The binder covers a patch of the bacterial RNA-binding protein YhbY made of two helical stretches, the edge of a strand and neighbouring loops. The surface mixes acidic and basic side chains with exposed leucines, and a two-helix minibinder of 64 residues lies across it.

Target: MDELEGFQRRHLRSLAHPLRPVVMIGKEGLTEAVLAKTDQELLAHELIKVRFGDWKEEKRALLAEMAEKLLAEVVGVVGHVGILFRQNREPKKRKIRVPARPRAQAGRAGGGGGAGS

Starting binder: MSRRERRRRAALAHIARMIAPQAKILAKFGRRYAADGSDENRGEFLFNLNFYIRLLRLYRRIAQ

Predicted complex (target, then binder):
Amino acid sequence: MDELEGFQRRHLRSLAHPLRPVVMIGKEGLTEAVLAKTDQELLAHELIKVRFGDWKEEKRALLAEMAEKLLAEVVGVVGHVGILFRQNREPKKRKIRVPARPRAQAGRAGGGGGAGS
Amino acid sequence: MSRRERRRRAALAHIARMIAPQAKILAKFGRRYAADGSDENRGEFLFNLNFYIRLLRLYRRIAQ
Repeated sequence: MDELEGFQRRHLRSLAHPLRPVVMIGKEGLTEAVLAKTDQELLAHELIKVRFGDWKEEKRALLAEMAEKLLAEVVGVVGHVGILFRQNREPKKRKIRVPARPRAQAGRAGGGGGAGS
Repeated sequence: MSRRERRRRAALAHIARMIAPQAKILAKFGRRYAADGSDENRGEFLFNLNFYIRLLRLYRRIAQ
């Protein structure tokens, strides 16, 4: 429905840090096999890394196309690795919690009274 | 066949395979929400309805 917000991307990027890439994008690009493999990995793990071999200057565009076609969200790009997230459609299969945006309300946010970092 | 057309066909094939399973998931959560109108069941129904709508819109856009 909505795009991931910055704090949500930061959270997901933190969770993605220890992960290994599970999908490799070779010179053939976004083949049916690559899309099917990526879909399977998203279903299994929700948060995955994708490695781009020969697509250095096109990797961002390819990752965006990938996300669009799989209805996934781009979390980020680090070097030659893109990070994708797609929450499982069935709640019992979900492994990754995406933090909700707290509503900015008087007295609820740590505005004037907040201490700490 | 061009690289662009191969990618288009690959995307359509993949998206087509997702449609019927998603319709089944949507129906499942629709029945749950109808039986129990909790905020949680409403949220899961709406999440899956949105996913289904996005899937159909994507298919239509690529198929043209």

All structures and binding outcomes here are computed from modelled interfaces, not measured. Each candidate is made from, and compared with, the best design so far, called the template. Edits are always in the binder, and their contact partners belong to the target.

## Candidate 1

The edits p.Arg7Glu/p.His14Arg/p.Gln22Glu fall in the first helix. Arg7 forms a salt bridge with target Glu65, His14 lies against Leu35, Asp39 and Leu70, and Gln22 hydrogen-bonds to Arg89.

The candidate is predicted to bind better and becomes the template. Glu7 rests on target Thr31 and Glu32, Arg14 pairs with Glu32 and touches Ala36, and Glu22 pairs with Arg89. Binder Arg17 gives up its own bridge to Glu32. Better charge matching plausibly helps, though no edit can be credited alone.

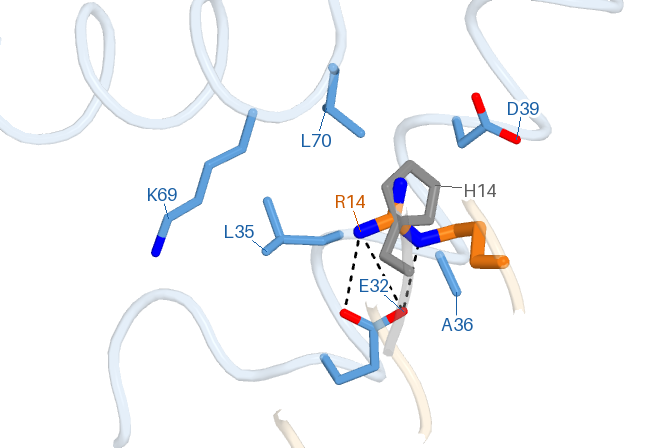
Position 14 with p.His14Arg near target Glu32, Leu35, Ala36 and Asp39, with the old side chain gray, the new one orange and target residues blue. Throughout, dashed lines are the polar contacts of just the one model drawn; the description keeps to bonds found in a majority of the models.

## Candidate 2

In p.Phe29Tyr/p.Glu40Gln/p.Glu44Ser, Phe29 starts against target Pro91, Glu40 has no steady partner, and Glu44 pairs with Arg94.

Binding is predicted to be much worse, and no reliable pose emerges. Serine cannot replace the charge that faces Arg94, which may be part of the cost.

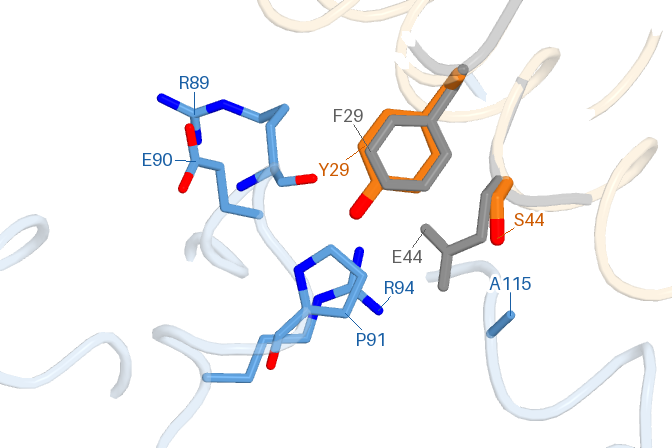
The edits p.Phe29Tyr/p.Glu44Ser, overlaid on the template's pose near target Pro91 and Arg94.

## Candidate 3

Next comes p.Asp39Phe/p.Phe47Tyr/p.Phe51Thr. Binder Asp39 has no lasting contact, Phe47 touches target Met1, Gln87 and Arg89, and Phe51 covers Leu71, Arg86 and Arg89.

These edits are predicted to impair binding severely. Tyr47 turns to target Met1 and Asp2, Thr51 retains only Arg89, and the bridges to Arg94 and Glu73 disappear. Threonine is probably too small to span the surface the ring covered.

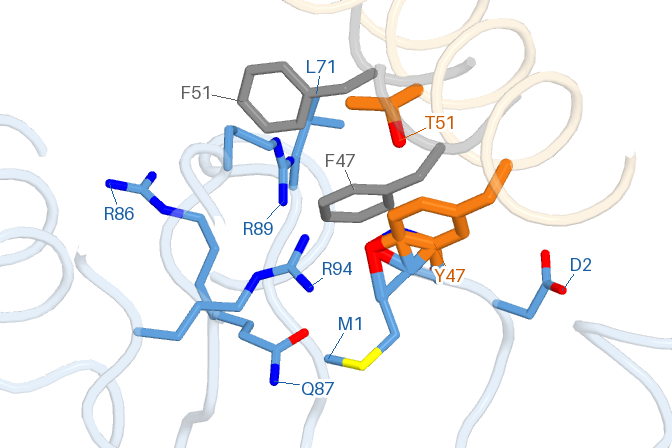
The edits p.Phe47Tyr/p.Phe51Thr beside target Met1, Leu71, Arg86 and Arg89.

## Candidate 4

The set p.Phe51Ala/p.Arg54Gln/p.Leu55Gln changes residues that all touch target Leu71. Arg54 also pairs with Glu73.

The candidate is predicted to bind far worse, and its placement is uncertain. Small or polar replacements likely strip away the nonpolar cover over Leu71, while also removing a charge pair.

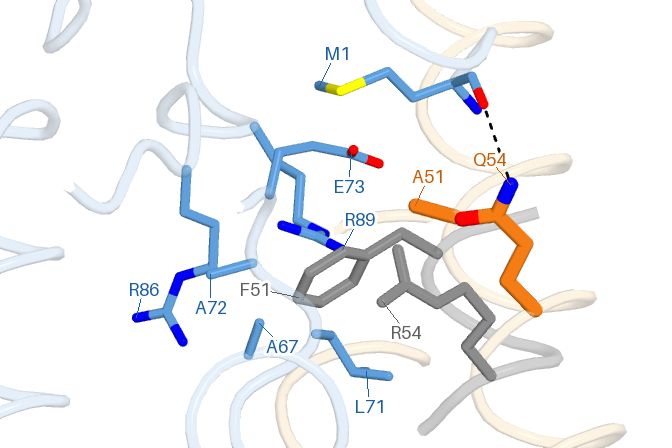
The edits p.Phe51Ala/p.Arg54Gln near target Leu71 and Glu73.

## Candidate 5

With p.Asn50Lys/p.Phe51Tyr, the edits reach Asn50, which grazes target Met1 and Asp2, and Phe51, on Leu71, Arg86 and Arg89.

A large loss of binding is predicted. Lys50 stays marginal, Tyr51 loses target Arg86, and the binder's bridges to Arg89 and Glu73 go. The added hydroxyl may fit poorly here, although the lysine could contribute.

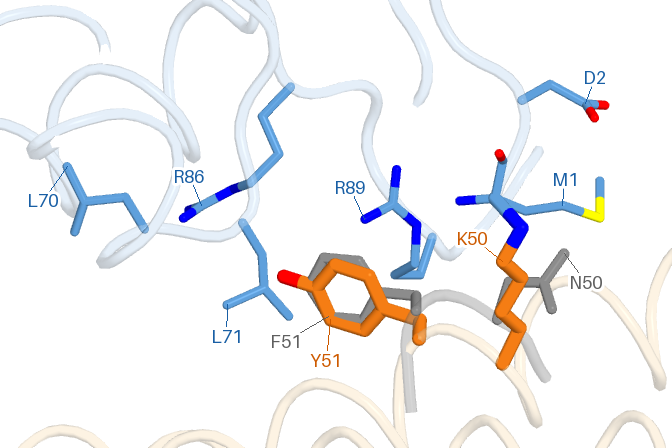
The edits p.Asn50Lys/p.Phe51Tyr with target Met1, Asp2, Leu71, Arg86 and Arg89.

## Candidate 6

Before p.Arg3Lys/p.Glu44Arg/p.Leu58Pro, Arg3 pairs with target Glu28, Glu44 pairs with Arg94, and Leu58 rests on Lys69 and Leu71.

The combination is predicted to impair binding greatly, leaving no dependable pose. Arg44 would face a like charge, and proline, lacking a backbone amide hydrogen, probably disrupts the second helix.

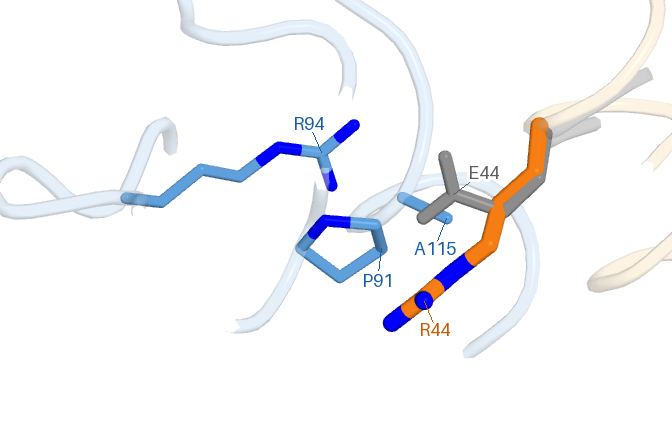
The edit p.Glu44Arg, overlaid on the template's pose near target Pro91 and Arg94.

## Candidate 7

This candidate carries p.Arg3Lys/p.Ala11Arg/p.Phe51Arg. Arg3 bridges to target Glu28, Ala11 only brushes Glu32, and Phe51 sits on Leu71, Arg86 and Arg89.

It is predicted to bind much worse and has no well-defined position. A positive charge between target arginines is a plausible liability, as is the loss of the ring.

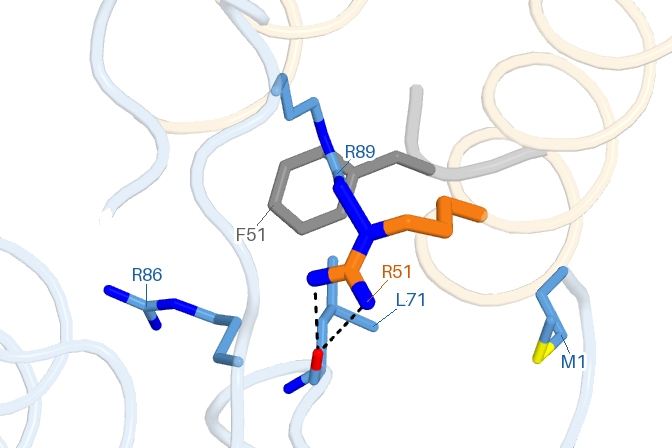
The edit p.Phe51Arg among target Leu71, Arg86 and Arg89.

## Candidate 8

The edits p.Glu7Phe/p.Glu22Arg/p.Asn50Pro replace Glu7, on target Thr31 and Glu32; Glu22, paired with Arg89; and Asn50, just within reach of Met1 and Asp2.

Predicted binding falls sharply, with no trustworthy pose. Repulsion between binder Arg22 and target Arg89 and a mid-helix proline are both possible causes.

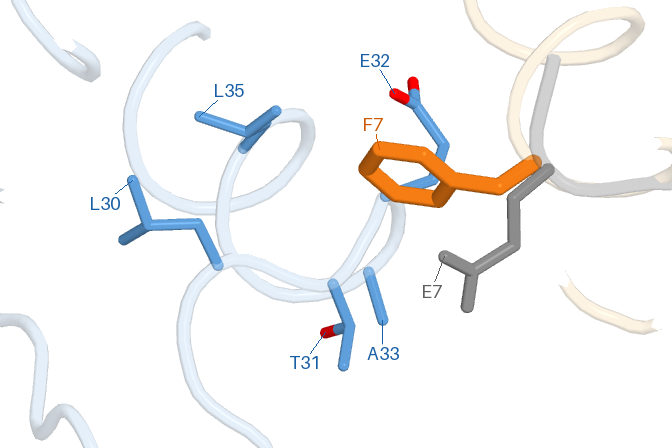
The edit p.Glu7Phe, overlaid on the template's pose near target Thr31 and Glu32.

## Candidate 9

In p.Arg14Ala/p.Phe47His/p.Asn48Phe, Arg14 begins paired with target Glu32, while Phe47 and Asn48 both lean on Arg89.

The candidate is predicted to bind far worse, and the model cannot place it confidently. It removes a salt bridge and reshapes the surface around Arg89, so separate parts of the interface may suffer together.

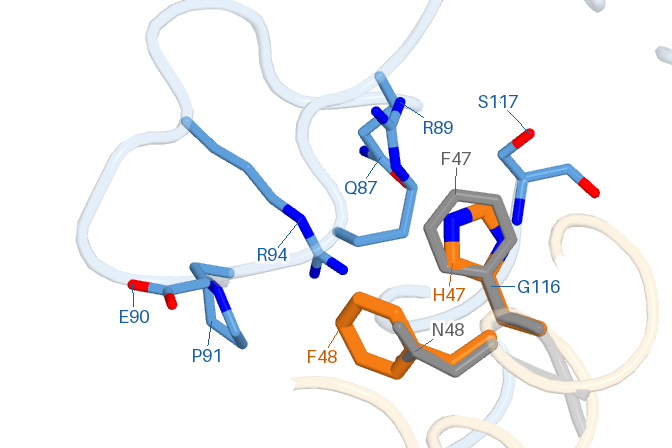
The edits p.Phe47His/p.Asn48Phe, overlaid on the template's pose near target Gln87 and Arg89.

## Candidate 10

The pair p.Ala10Gly/p.Phe47Tyr alters Ala10, against target Glu32, and Phe47, against Met1, Gln87 and Arg89.

It is predicted to impair binding substantially. Gly10 hardly reaches Glu32, while Tyr47 keeps Met1 and Arg89 and hydrogen-bonds to the Gln87 backbone. These modest contact changes do not explain so large a drop, though glycine may weaken the helix.

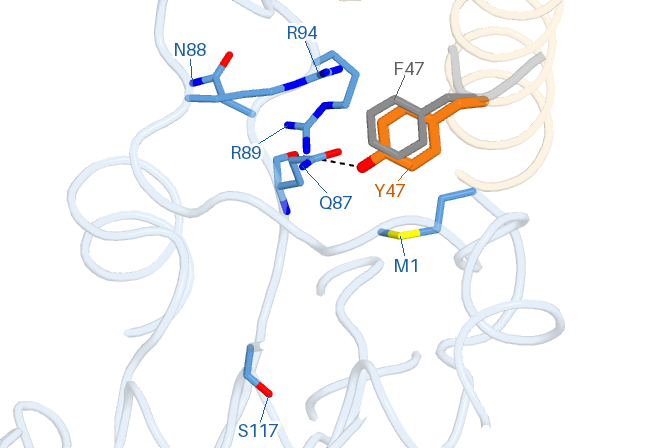
The edit p.Phe47Tyr near target Met1, Gln87 and Arg89.

## Candidate 11

The edits p.Ala11Phe/p.Asn48Thr act on Ala11, which skims target Glu32, and Asn48, which touches Arg89.

They are predicted to improve binding, and this candidate becomes the template. Phe11 reaches target Leu35 and Lys69, Thr48 stays on Arg89, and binder Arg14 gains Leu35, while Phe47 loses Met1. The ring probably fills space against the leucine and the lysine's hydrocarbon stem, but its effect is not separated from that of Thr48.

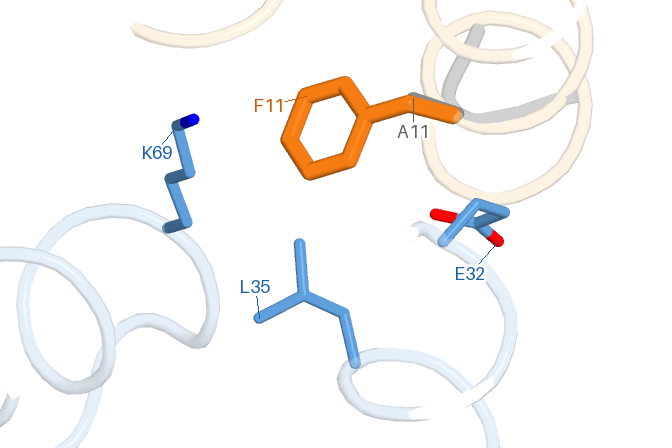
The edit p.Ala11Phe beside target Glu32, Leu35 and Lys69.

## Candidate 12

Here the edits are p.Phe11Met/p.Thr48Glu/p.Leu55Phe. Phe11 lies on target Leu35 and Lys69, Thr48 on Arg89, and Leu55 on Leu71.

Much worse binding is predicted, without a reliable pose. The edits keep nonpolar groups at 11 and 55 and offer Arg89 an acid, so shape may matter more than chemical class.

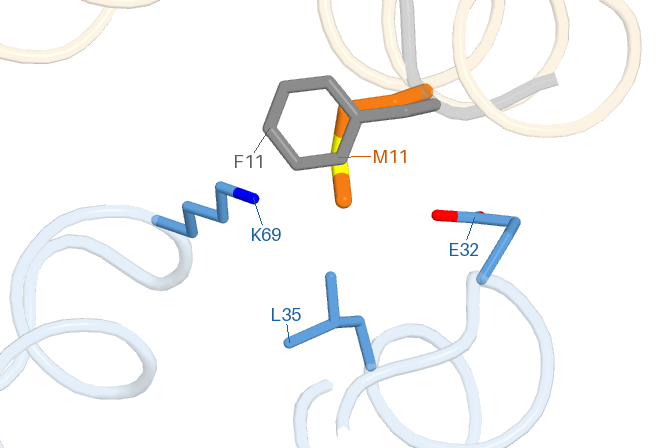
The edit p.Phe11Met, overlaid on the template's pose near target Leu35 and Lys69.

## Candidate 13

Before p.Arg14Gln/p.Asp39Pro/p.Thr48Gln, Arg14 engages target Glu32, Leu35 and Ala36, binder Asp39 has no steady partner, and Thr48 touches Arg89.

The candidate is predicted to bind far worse. The pose shifts, and although Gln48 hydrogen-bonds to the Arg89 backbone, Gln14 finds no stable contact and binder Arg3 and Glu7 lose their partners. Arg14 may help anchor the first helix.

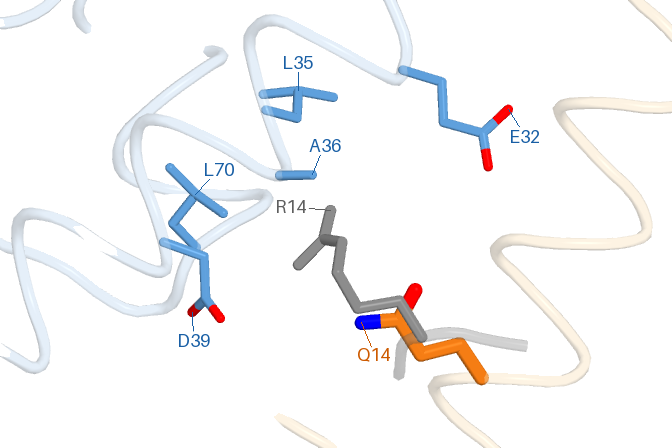
The edit p.Arg14Gln near target Glu32, Leu35 and Ala36.

## Candidate 14

The pair p.Arg14Gly/p.Arg61Ile replaces arginines that bridge to target Glu32 and Glu68, respectively.

It is predicted to impair binding heavily. Neither new residue holds a contact, and the binder moves, leaving its Glu7 near the like charge of target Glu32. Losing positive anchors on both helices likely loosens the fit.

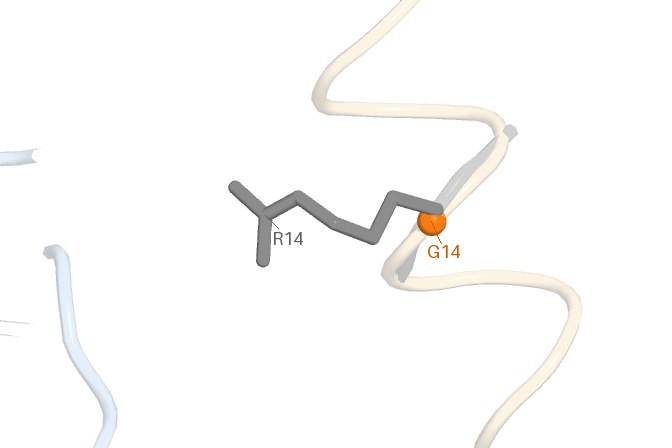
The edit p.Arg14Gly, with the template overlaid on the new pose and no target residue close enough to draw.

## Candidate 15

In p.Arg3Val/p.Ala10Pro/p.Glu22Asp, Arg3 starts paired with target Glu28, Ala10 against Glu32, and Glu22 paired with Arg89.

This one is predicted to bind much worse. Val3 loses contact, but Pro10 still touches Glu32 and Asp22 preserves the bridge. The missing pair with Glu28 and helix strain from proline are the likelier causes.

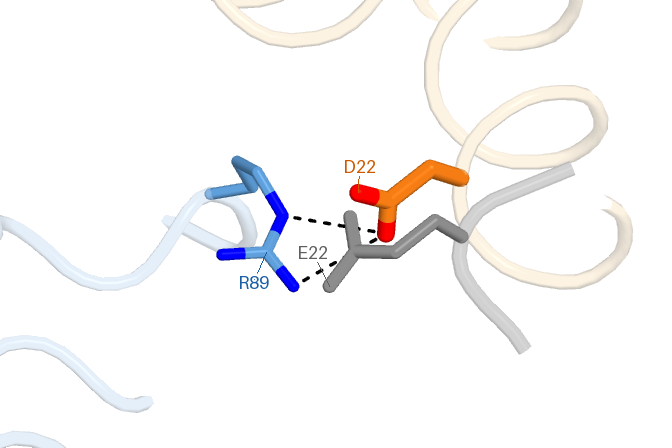
The edit p.Glu22Asp opposite target Arg89.

## Candidate 16

The set p.Phe11Ile/p.Glu22Lys/p.Leu46Tyr changes Phe11, on target Leu35 and Lys69; Glu22, paired with Arg89; and Leu46, on Met1.

A steep decline in binding is predicted, and the pose is unresolved. Lys22 would repel Arg89, and branched isoleucine may not reproduce the ring's reach.

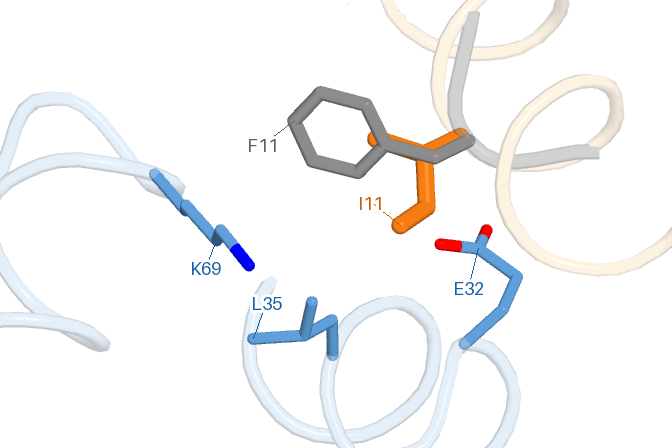
The edit p.Phe11Ile, overlaid on the template's pose near target Leu35 and Lys69.

## Candidate 17

The edits p.Glu22Trp/p.Arg42Asp replace Glu22, the partner of target Arg89, and Arg42, which has no steady contact.

The candidate is predicted to bind far worse, with no convincing placement. Tryptophan exchanges a complementary charge for bulk, though Asp42 could also act indirectly.

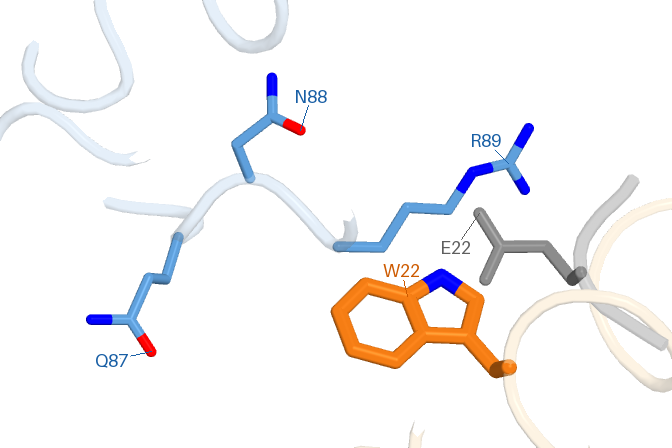
The edit p.Glu22Trp near target Gln87, Asn88 and Arg89.

## What the predictions favor

The best design is candidate 11, carrying p.Arg7Glu/p.Ala11Phe/p.His14Arg/p.Gln22Glu/p.Asn48Thr. It is predicted to bind better than the starting design, with a confidently modelled interface.

Final binder: MSRRERERRAFLARIARMIAPEAKILAKFGRRYAADGSDENRGEFLFTLNFYIRLLRLYRRIAQ

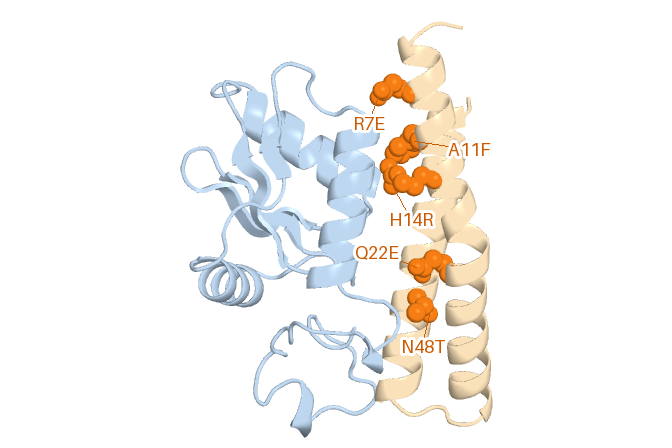
The final complex, with the target pale blue, the binder pale orange and side chains that differ from the start as orange spheres.

Edits always came in groups, so preferences at single positions are inferences. The predictions favor a nonpolar centre, with binder Phe51, Leu55 and Leu58 over target Leu71, and Phe11 against Leu35 and Lys69. Target Arg89 is best surrounded by binder Ile25, Phe47, a compact Thr48 and Phe51, with an acid at 22.

Around this centre, they favor matched charges: binder Arg3, Arg14, Arg54 and Arg61 facing target Glu28, Glu32, Glu73 and Glu68, and binder Lys28 and Glu44 facing Glu90 and Arg94. Binder Glu7 and Ala10 fit against the stretch around target Glu32.

They disfavor proline or glycine within the helices, positive charges opposite the target's arginines, and removal of Arg14. Every candidate replacing Phe47 or Phe51 is predicted to bind much worse, even when the replacement is tyrosine.